The binder covers a patch of helices, strands and loops on a DUF3781 domain-containing protein from Chryseobacterium. This surface mixes aliphatic and aromatic side chains with threonines and a few charged residues. The binder is a nanobody (VHH), numbered sequentially along its chain rather than by an antibody scheme. Every structure and binding effect described here is computed, not measured.

Target sequence: MKKNSNTSPELIALTGKTKKEIISILGNKYSENPEGSMIYATRIFFTTKKMFIIFNDHDIVEIVYTE

Starting design: QVQLVESGGGLVQPGGSLRLSCAASGFPFQFYTMNWVRQPPGKGLEWVSGISSLFGEITYADSVEGRFTIIRDNDKKMVYLQMTSLKTEDTAVYYCAKDKNPFWSDPGNPDGLDSEGQGTQVTVSS

Predicted structure:
Amino acid sequence: MKKNSNTSPELIALTGKTKKEIISILGNKYSENPEGSMIYATRIFFTTKKMFIIFNDHDIVEIVYTE
Amino acid sequence: QVQLVESGGGLVQPGGSLRLSCAASGFPFQFYTMNWVRQPPGKGLEWVSGISSLFGEITYADSVEGRFTIIRDNDKKMVYLQMTSLKTEDTAVYYCAKDKNPFWSDPGNPDGLDSEGQGTQVTVSS
Repeated sequence: MKKNSNTSPELIALTGKTKKEIISILGNKYSENPEGSMIYATRIFFTTKKMFIIFNDHDIVEIVYTE
Repeated sequence: QVQLVESGGGLVQPGGSLRLSCAASGFPFQFYTMNWVRQPPGKGLEWVSGISSLFGEITYADSVEGRFTIIRDNDKKMVYLQMTSLKTEDTAVYYCAKDKNPFWSDPGNPDGLDSEGQGTQVTVSS
């Protein structure tokens, strides 16, 4: 199985979910960019990242990444 | 209903080993940072260790680093604390705790955690 260097199996498991399902898992404290992506500001221990959730044309999560 | 059930405590001699277990239910476990905290006799809560599957990060309090290992099994919804080289100052009730949300975890702050279980007693005595 091939993975991006910035993507864990748990982040990949979010692909294929709807926006409603994402909210039920991660909560509603997100922002949206003009393209419709969901953005979660995250801090895990000493690491601060943004998690980006990108939807396809059918409103299904296609890509999840952090930076 | 969130449930965290700790087990595996006991009486051991200094230098001994124990493995604590925590069974979790009632929340999407694989996305939450999980923690061990402890309460020594007559003292407040002390954060021990945390583990995040979401970003693959593990941290330890300085007092236990190198002696304790935190492990999780997302399929079984279990967290473990493998303790070795135990000292009398490790005597405490140990609690499993989750962060309040899946994307925010401050190491070393037990007040920001949900510790719902009764804990498991570890006593290190010669």

Each variant makes one substitution in the current lead, initially the starting design, and is compared with it. A substitution is carried forward only if the variant scores above that lead.

Q: What happens when the binder's Phe31 is changed to Trp?

A: The variant scores below the current lead. Phe31 rests against the target's Glu10, Leu14 and Ile25, whereas the Trp variant cannot be placed reliably. The larger indole may not fit among these helical residues.

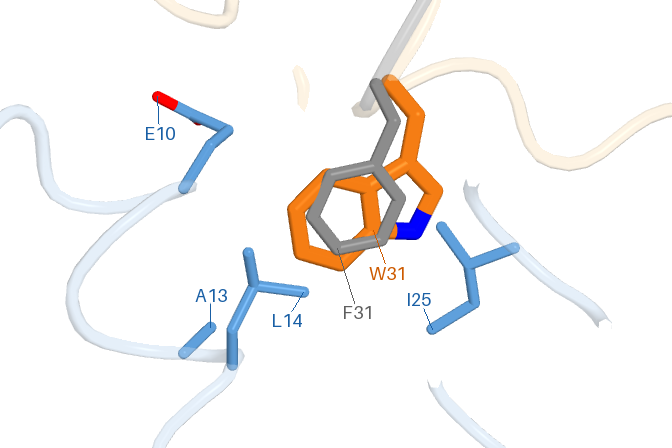
Phe31 to Trp, with the old side chain gray, the new one orange and target residues Glu10, Ala13, Leu14 and Ile25 blue. Only one of the repeated predictions is pictured each time, with dashes for its possible hydrogen bonds; the description keeps to bonds found in a majority of the models.

Q: How does Pro102 to Arg fare?

A: It is computed to be unfavorable. Pro102, in the binder's long third loop, touches the target's Leu26, and with Arg the binding geometry becomes uncertain. A charged group probably suits this nonpolar neighbor poorly.

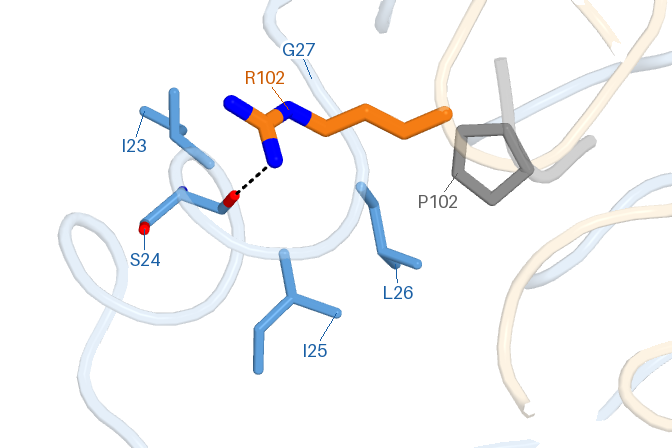
Pro102 to Arg, near target residues Ile25, Leu26 and Gly27.

Q: What does Ser105 to Phe do?

A: This variant scores below the lead. Ser105 lies against the target's Ile44 and Phe45, and its backbone hydrogen-bonds to those of Arg43 and Phe45. Phe yields no dependable model, perhaps because a ring disturbs this close approach of the chains.

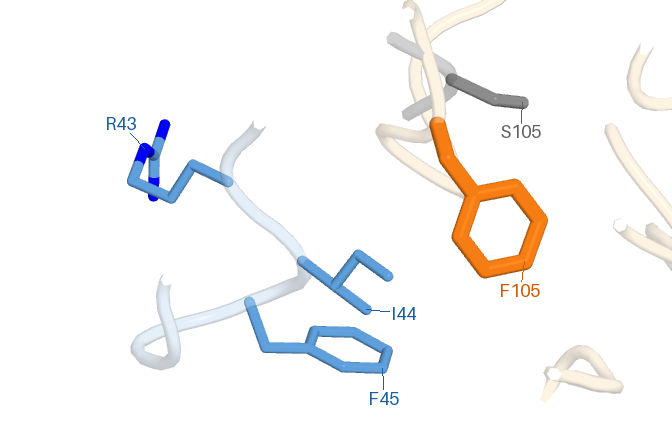
Ser105 to Phe, beside target residues Arg43, Ile44 and Phe45.

Q: What about Pro107 to Leu?

A: The substitution is computed to be unfavorable. Pro107 meets the target's loop residues Phe45 and Phe46, while the Leu variant has no clear placement. Both side chains are nonpolar, so proline's shape or rigidity may be what matters.

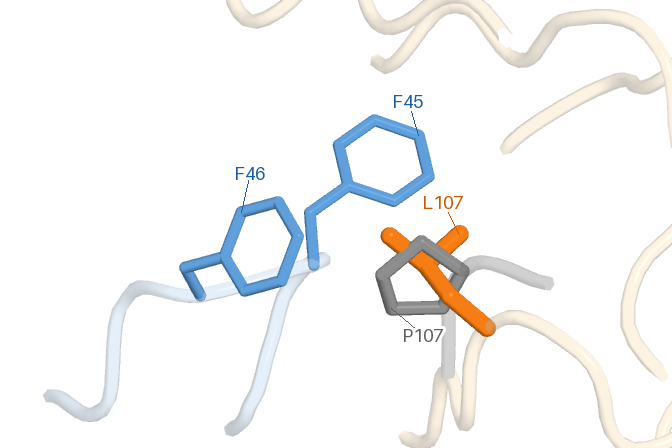
Pro107 to Leu, overlaid on the earlier design's pose with target residues Phe45 and Phe46.

Q: How does Ser53 to Arg compare?

A: It scores below the lead. Ser53 touches the target's Glu10. Although Arg could in principle pair with that carboxylate, no trustworthy complex emerges, and the side chain may be too long for the space.

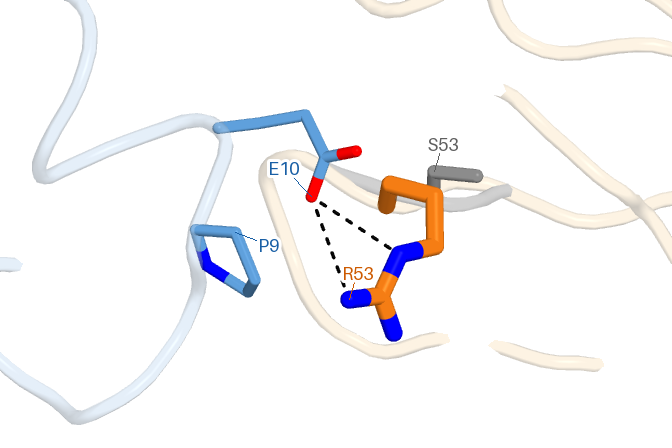
Ser53 to Arg, next to target residues Pro9 and Glu10.

Q: What follows from Phe55 to Lys?

A: The variant scores far below the lead. Phe55 covers Thr42, Ile44, Met51 and Thr66 on the target's strands, and Lys leaves the binder's position unresolved. Trading a broad hydrophobic ring for a charge that prefers water is probably costly here.

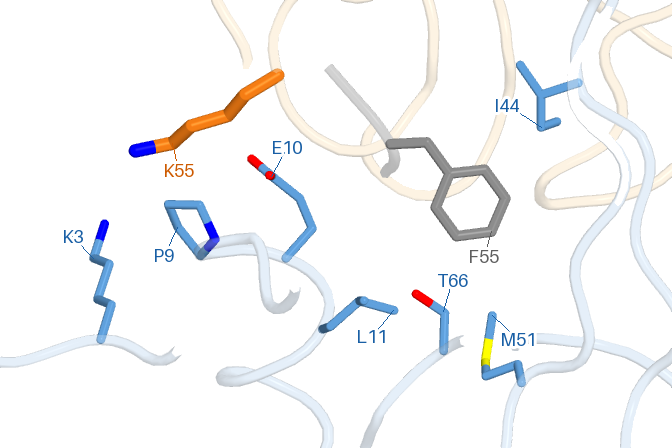
Phe55 to Lys, overlaid on the earlier design's pose with target residues including Ile44, Met51 and Thr66.

Q: What is the effect of Asp106 to Lys?

A: Reversing the charge is computed to be unfavorable. Asp106 forms a salt bridge with the target's Arg43. The Lys variant gives no reliable arrangement, plausibly because attraction turns into repulsion.

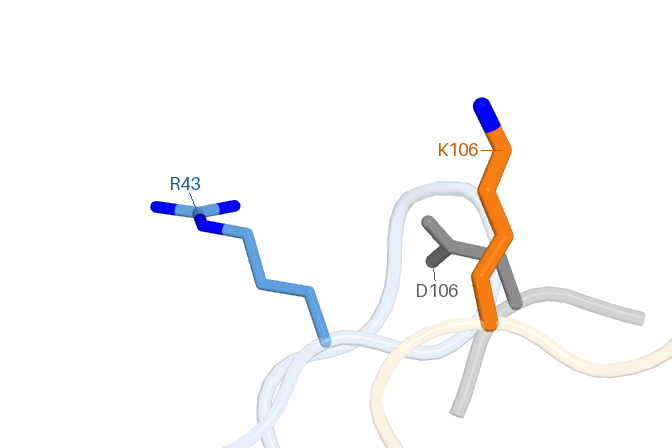
Asp106 to Lys, with the target's Arg43.

Q: Where does Gly50 to Glu stand?

A: It scores below the lead. Gly50 only grazes the target's Phe45, and with Glu the complex is poorly defined. There may be little room for a side chain at this position.

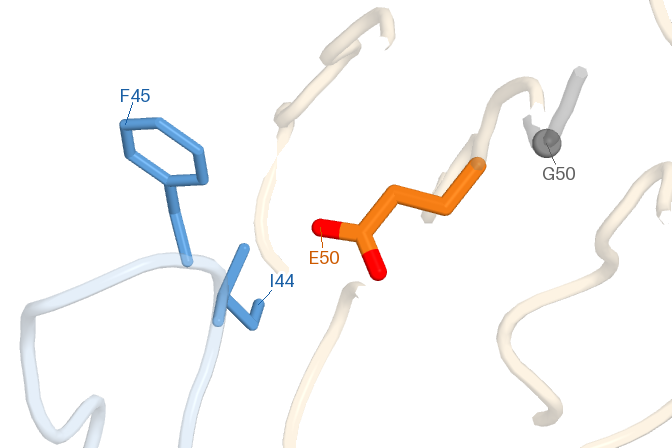
Gly50 to Glu, near target residues Ile44 and Phe45.

Q: What comes of Phe103 to Tyr?

A: This variant scores above the current lead and replaces it. Like Phe, Tyr contacts the target's Tyr40 and Thr42 and makes a backbone hydrogen bond with Arg43, but it no longer touches Leu26. The hydroxyl may suit a partly exposed site, though the contacts do not explain the gain.

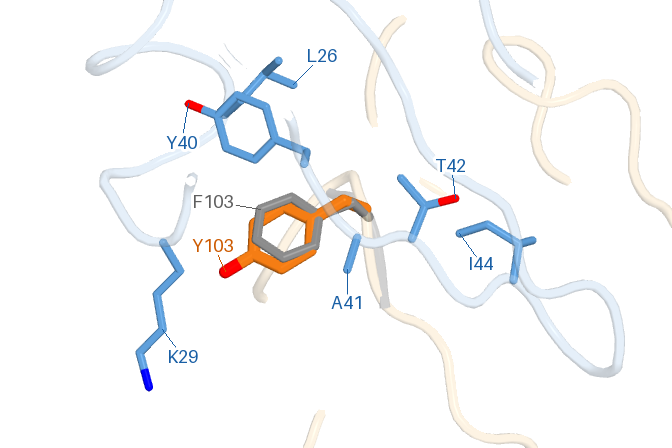
Phe103 to Tyr, among target residues including Leu26, Lys29, Tyr40 and Thr42.

Q: With Tyr103 in place, how does Gln30 to Leu fare?

A: It is computed to be strongly unfavorable. Gln30 lies against the target's Glu10, and the Leu variant cannot be positioned with confidence. That contact alone does not account for so large a drop.

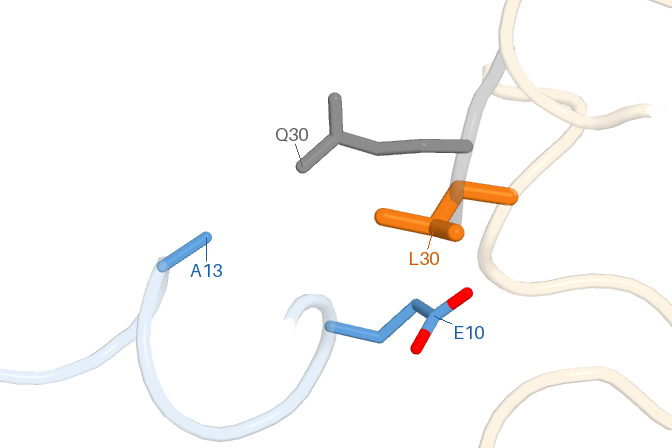
Gln30 to Leu, beside target residues Glu10 and Ala13.

Q: And Gly50 to Asn?

A: The variant scores far below the lead. Glycine's faint contact with the target's Phe45 gives way to an uncertain complex. Since neutral Asn and charged Glu both lose, crowding or a backbone preference for glycine seems likelier than charge alone.

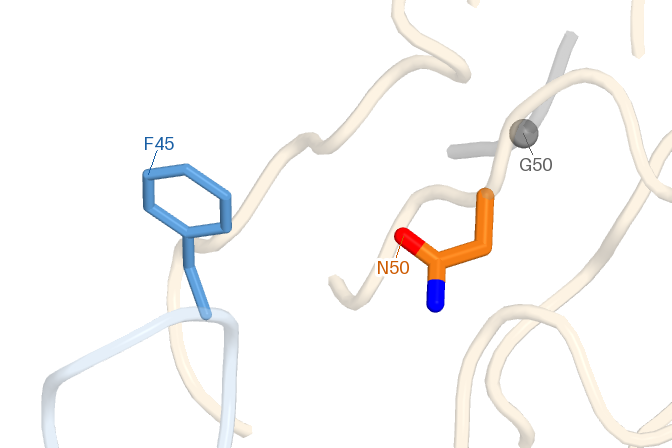
Gly50 to Asn, with the target's Phe45.

Q: What does Pro102 to Trp do?

A: It is computed to be favorable, and Trp102 joins Tyr103 in the current lead. Where Pro touches only the target's Leu26, Trp also reaches Tyr40, Thr42 and Met51 and hydrogen-bonds to the Leu26 backbone. The indole appears to fill a largely nonpolar space between helix and strands, without the charge that Arg brings.

Other contacts shift too. The binder's Pro28 gains the target's Ile25, and the binder's Phe31 exchanges target residue Ala13 for Leu26. The binder's Ser53 now hydrogen-bonds to the target's Glu10 instead of simply touching it, while the binder's Phe55 leaves the target's Thr42.

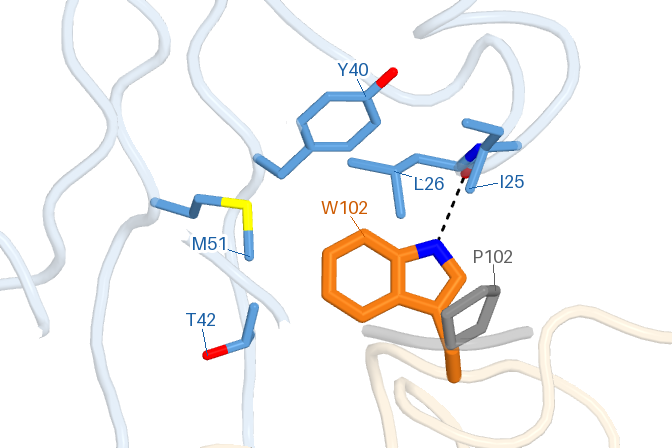
Pro102 to Trp, among target residues Ile25, Leu26, Tyr40, Thr42 and Met51.

Q: How does Tyr103 to Leu compare?

A: Leu scores far below Tyr. In this lead, Tyr103 contacts the target's Lys29 and Thr42. Leu touches Tyr40 and Thr42 and retains the backbone bond to the target's Arg43. Elsewhere the binder loses the Ser53 hydrogen bond to target Glu10 and the Phe55 contact with target Thr47, while its Glu57 gains target Ile44. With the backbone bond intact, the drop suggests that an aromatic ring helps seat the binder.

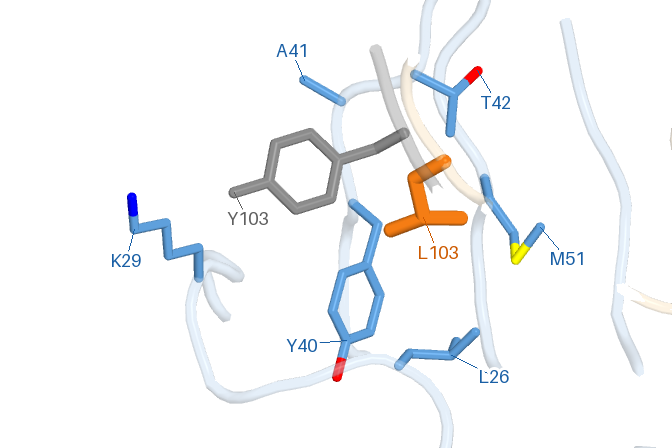
Tyr103 to Leu, near target residues including Lys29, Tyr40 and Thr42.

Q: With Trp102 and Tyr103 in place, how does Gln30 to Leu fare?

A: It scores above the current lead and is carried forward. Leu leans on the target's Glu10, as Gln does. That glutamate gains a packing contact from the binder's Ser53 and loses a hydrogen bond from the binder's Asn74. These small shifts do not clearly explain the gain. Only Trp102 separates this variant from the earlier, strongly unfavorable Leu30 variant, so the predicted effect depends on position 102. Perhaps Trp anchors the binder well enough to accommodate Leu.

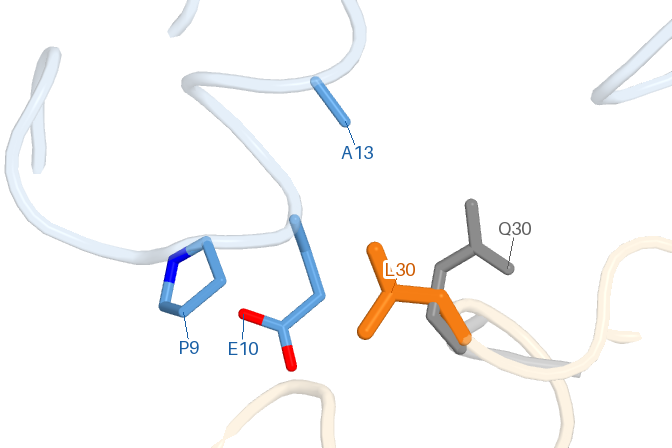
Gln30 to Leu, beside target residues Pro9, Glu10 and Ala13.

Q: What is the effect of Ser105 to Ala?

A: The substitution is computed to be strongly unfavorable. Ser105 makes backbone hydrogen bonds with the target's Arg43 and Phae45, which Ala could in principle keep, yet no credible complex results. With both larger Phe and smaller Ala losing, the serine hydroxyl may help shape the binder's loop, although the contacts do not show this.

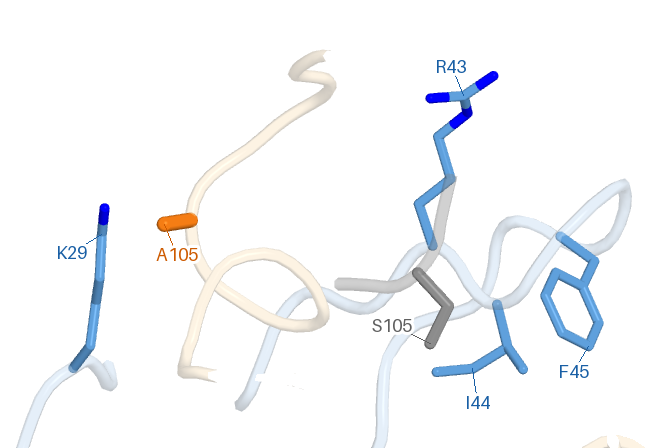
Ser105 to Ala, overlaid on the earlier design's pose with target residues Lys29, Arg43, Ile44 and Phe45.

Q: What happens with Leu54 to Ile?

A: The variant scores below the lead. Leu54 touches the target's Glu10 and Met51 and makes a backbone hydrogen bond to Glu10. Ile keeps only the packing against Glu10. Branching closer to the backbone probably alters both the side chain's reach and the local geometry.

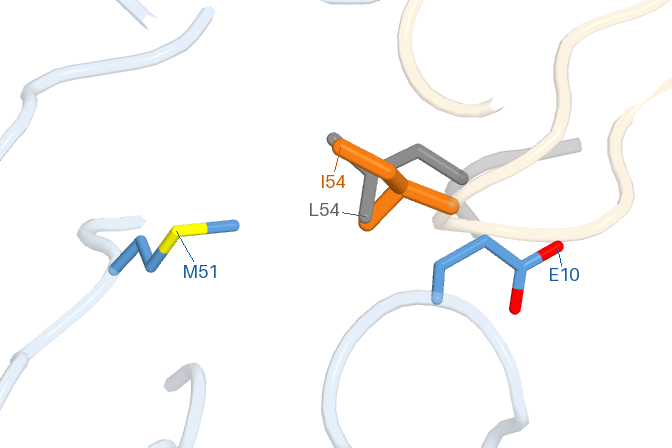
Leu54 to Ile, with target residues Glu10 and Met51.

The best design of the series combines Gln30 to Leu, Pro102 to Trp and Phe103 to Tyr. It scores far above the starting design, and its interface is predicted with confidence.

Final design: QVQLVESGGGLVQPGGSLRLSCAASGFPFLFYTMNWVRQPPGKGLEWVSGISSLFGEITYADSVEGRFTIIRDNDKKMVYLQMTSLKTEDTAVYYCAKDKNWYWSDPGNPDGLDSEGQGTQVTVSS

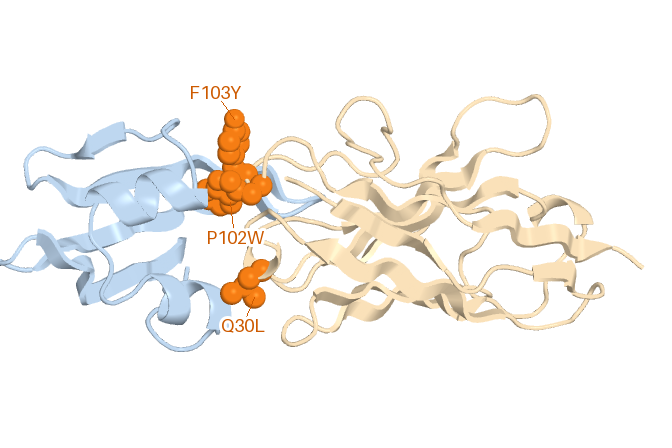
The whole final complex, with the target pale blue, the binder pale orange and the side chains that differ from the start as orange spheres.

Against this target, the predictions favor a binder whose long loop pairs with the backbone of the target's Arg43 and Phe45. Within that loop they favor Trp at 102 to span helix and strands, an aromatic ring at 103, preferably Tyr, Ser at 105, and Pro at 107 against the target's Phe45 and Phe46. Elsewhere on the binder they favor hydrophobic side chains of a particular shape: Phe31 on the target's helices, Phe55 on its strands and Leu54 reaching its Met51. Near the target's Glu10, a small Ser53 is preferred, and Leu30 is favorable only in the variant that also has Trp102.

The predictions argue against positive charge at binder positions 53, 55, 102 and 106, although the Asp106 salt bridge is not among the final contacts. They also disfavor replacing Gly50 with Glu or Asn, and even such conservative-looking substitutions as Phe31 to Trp, Leu54 to Ile and Ser105 to Ala.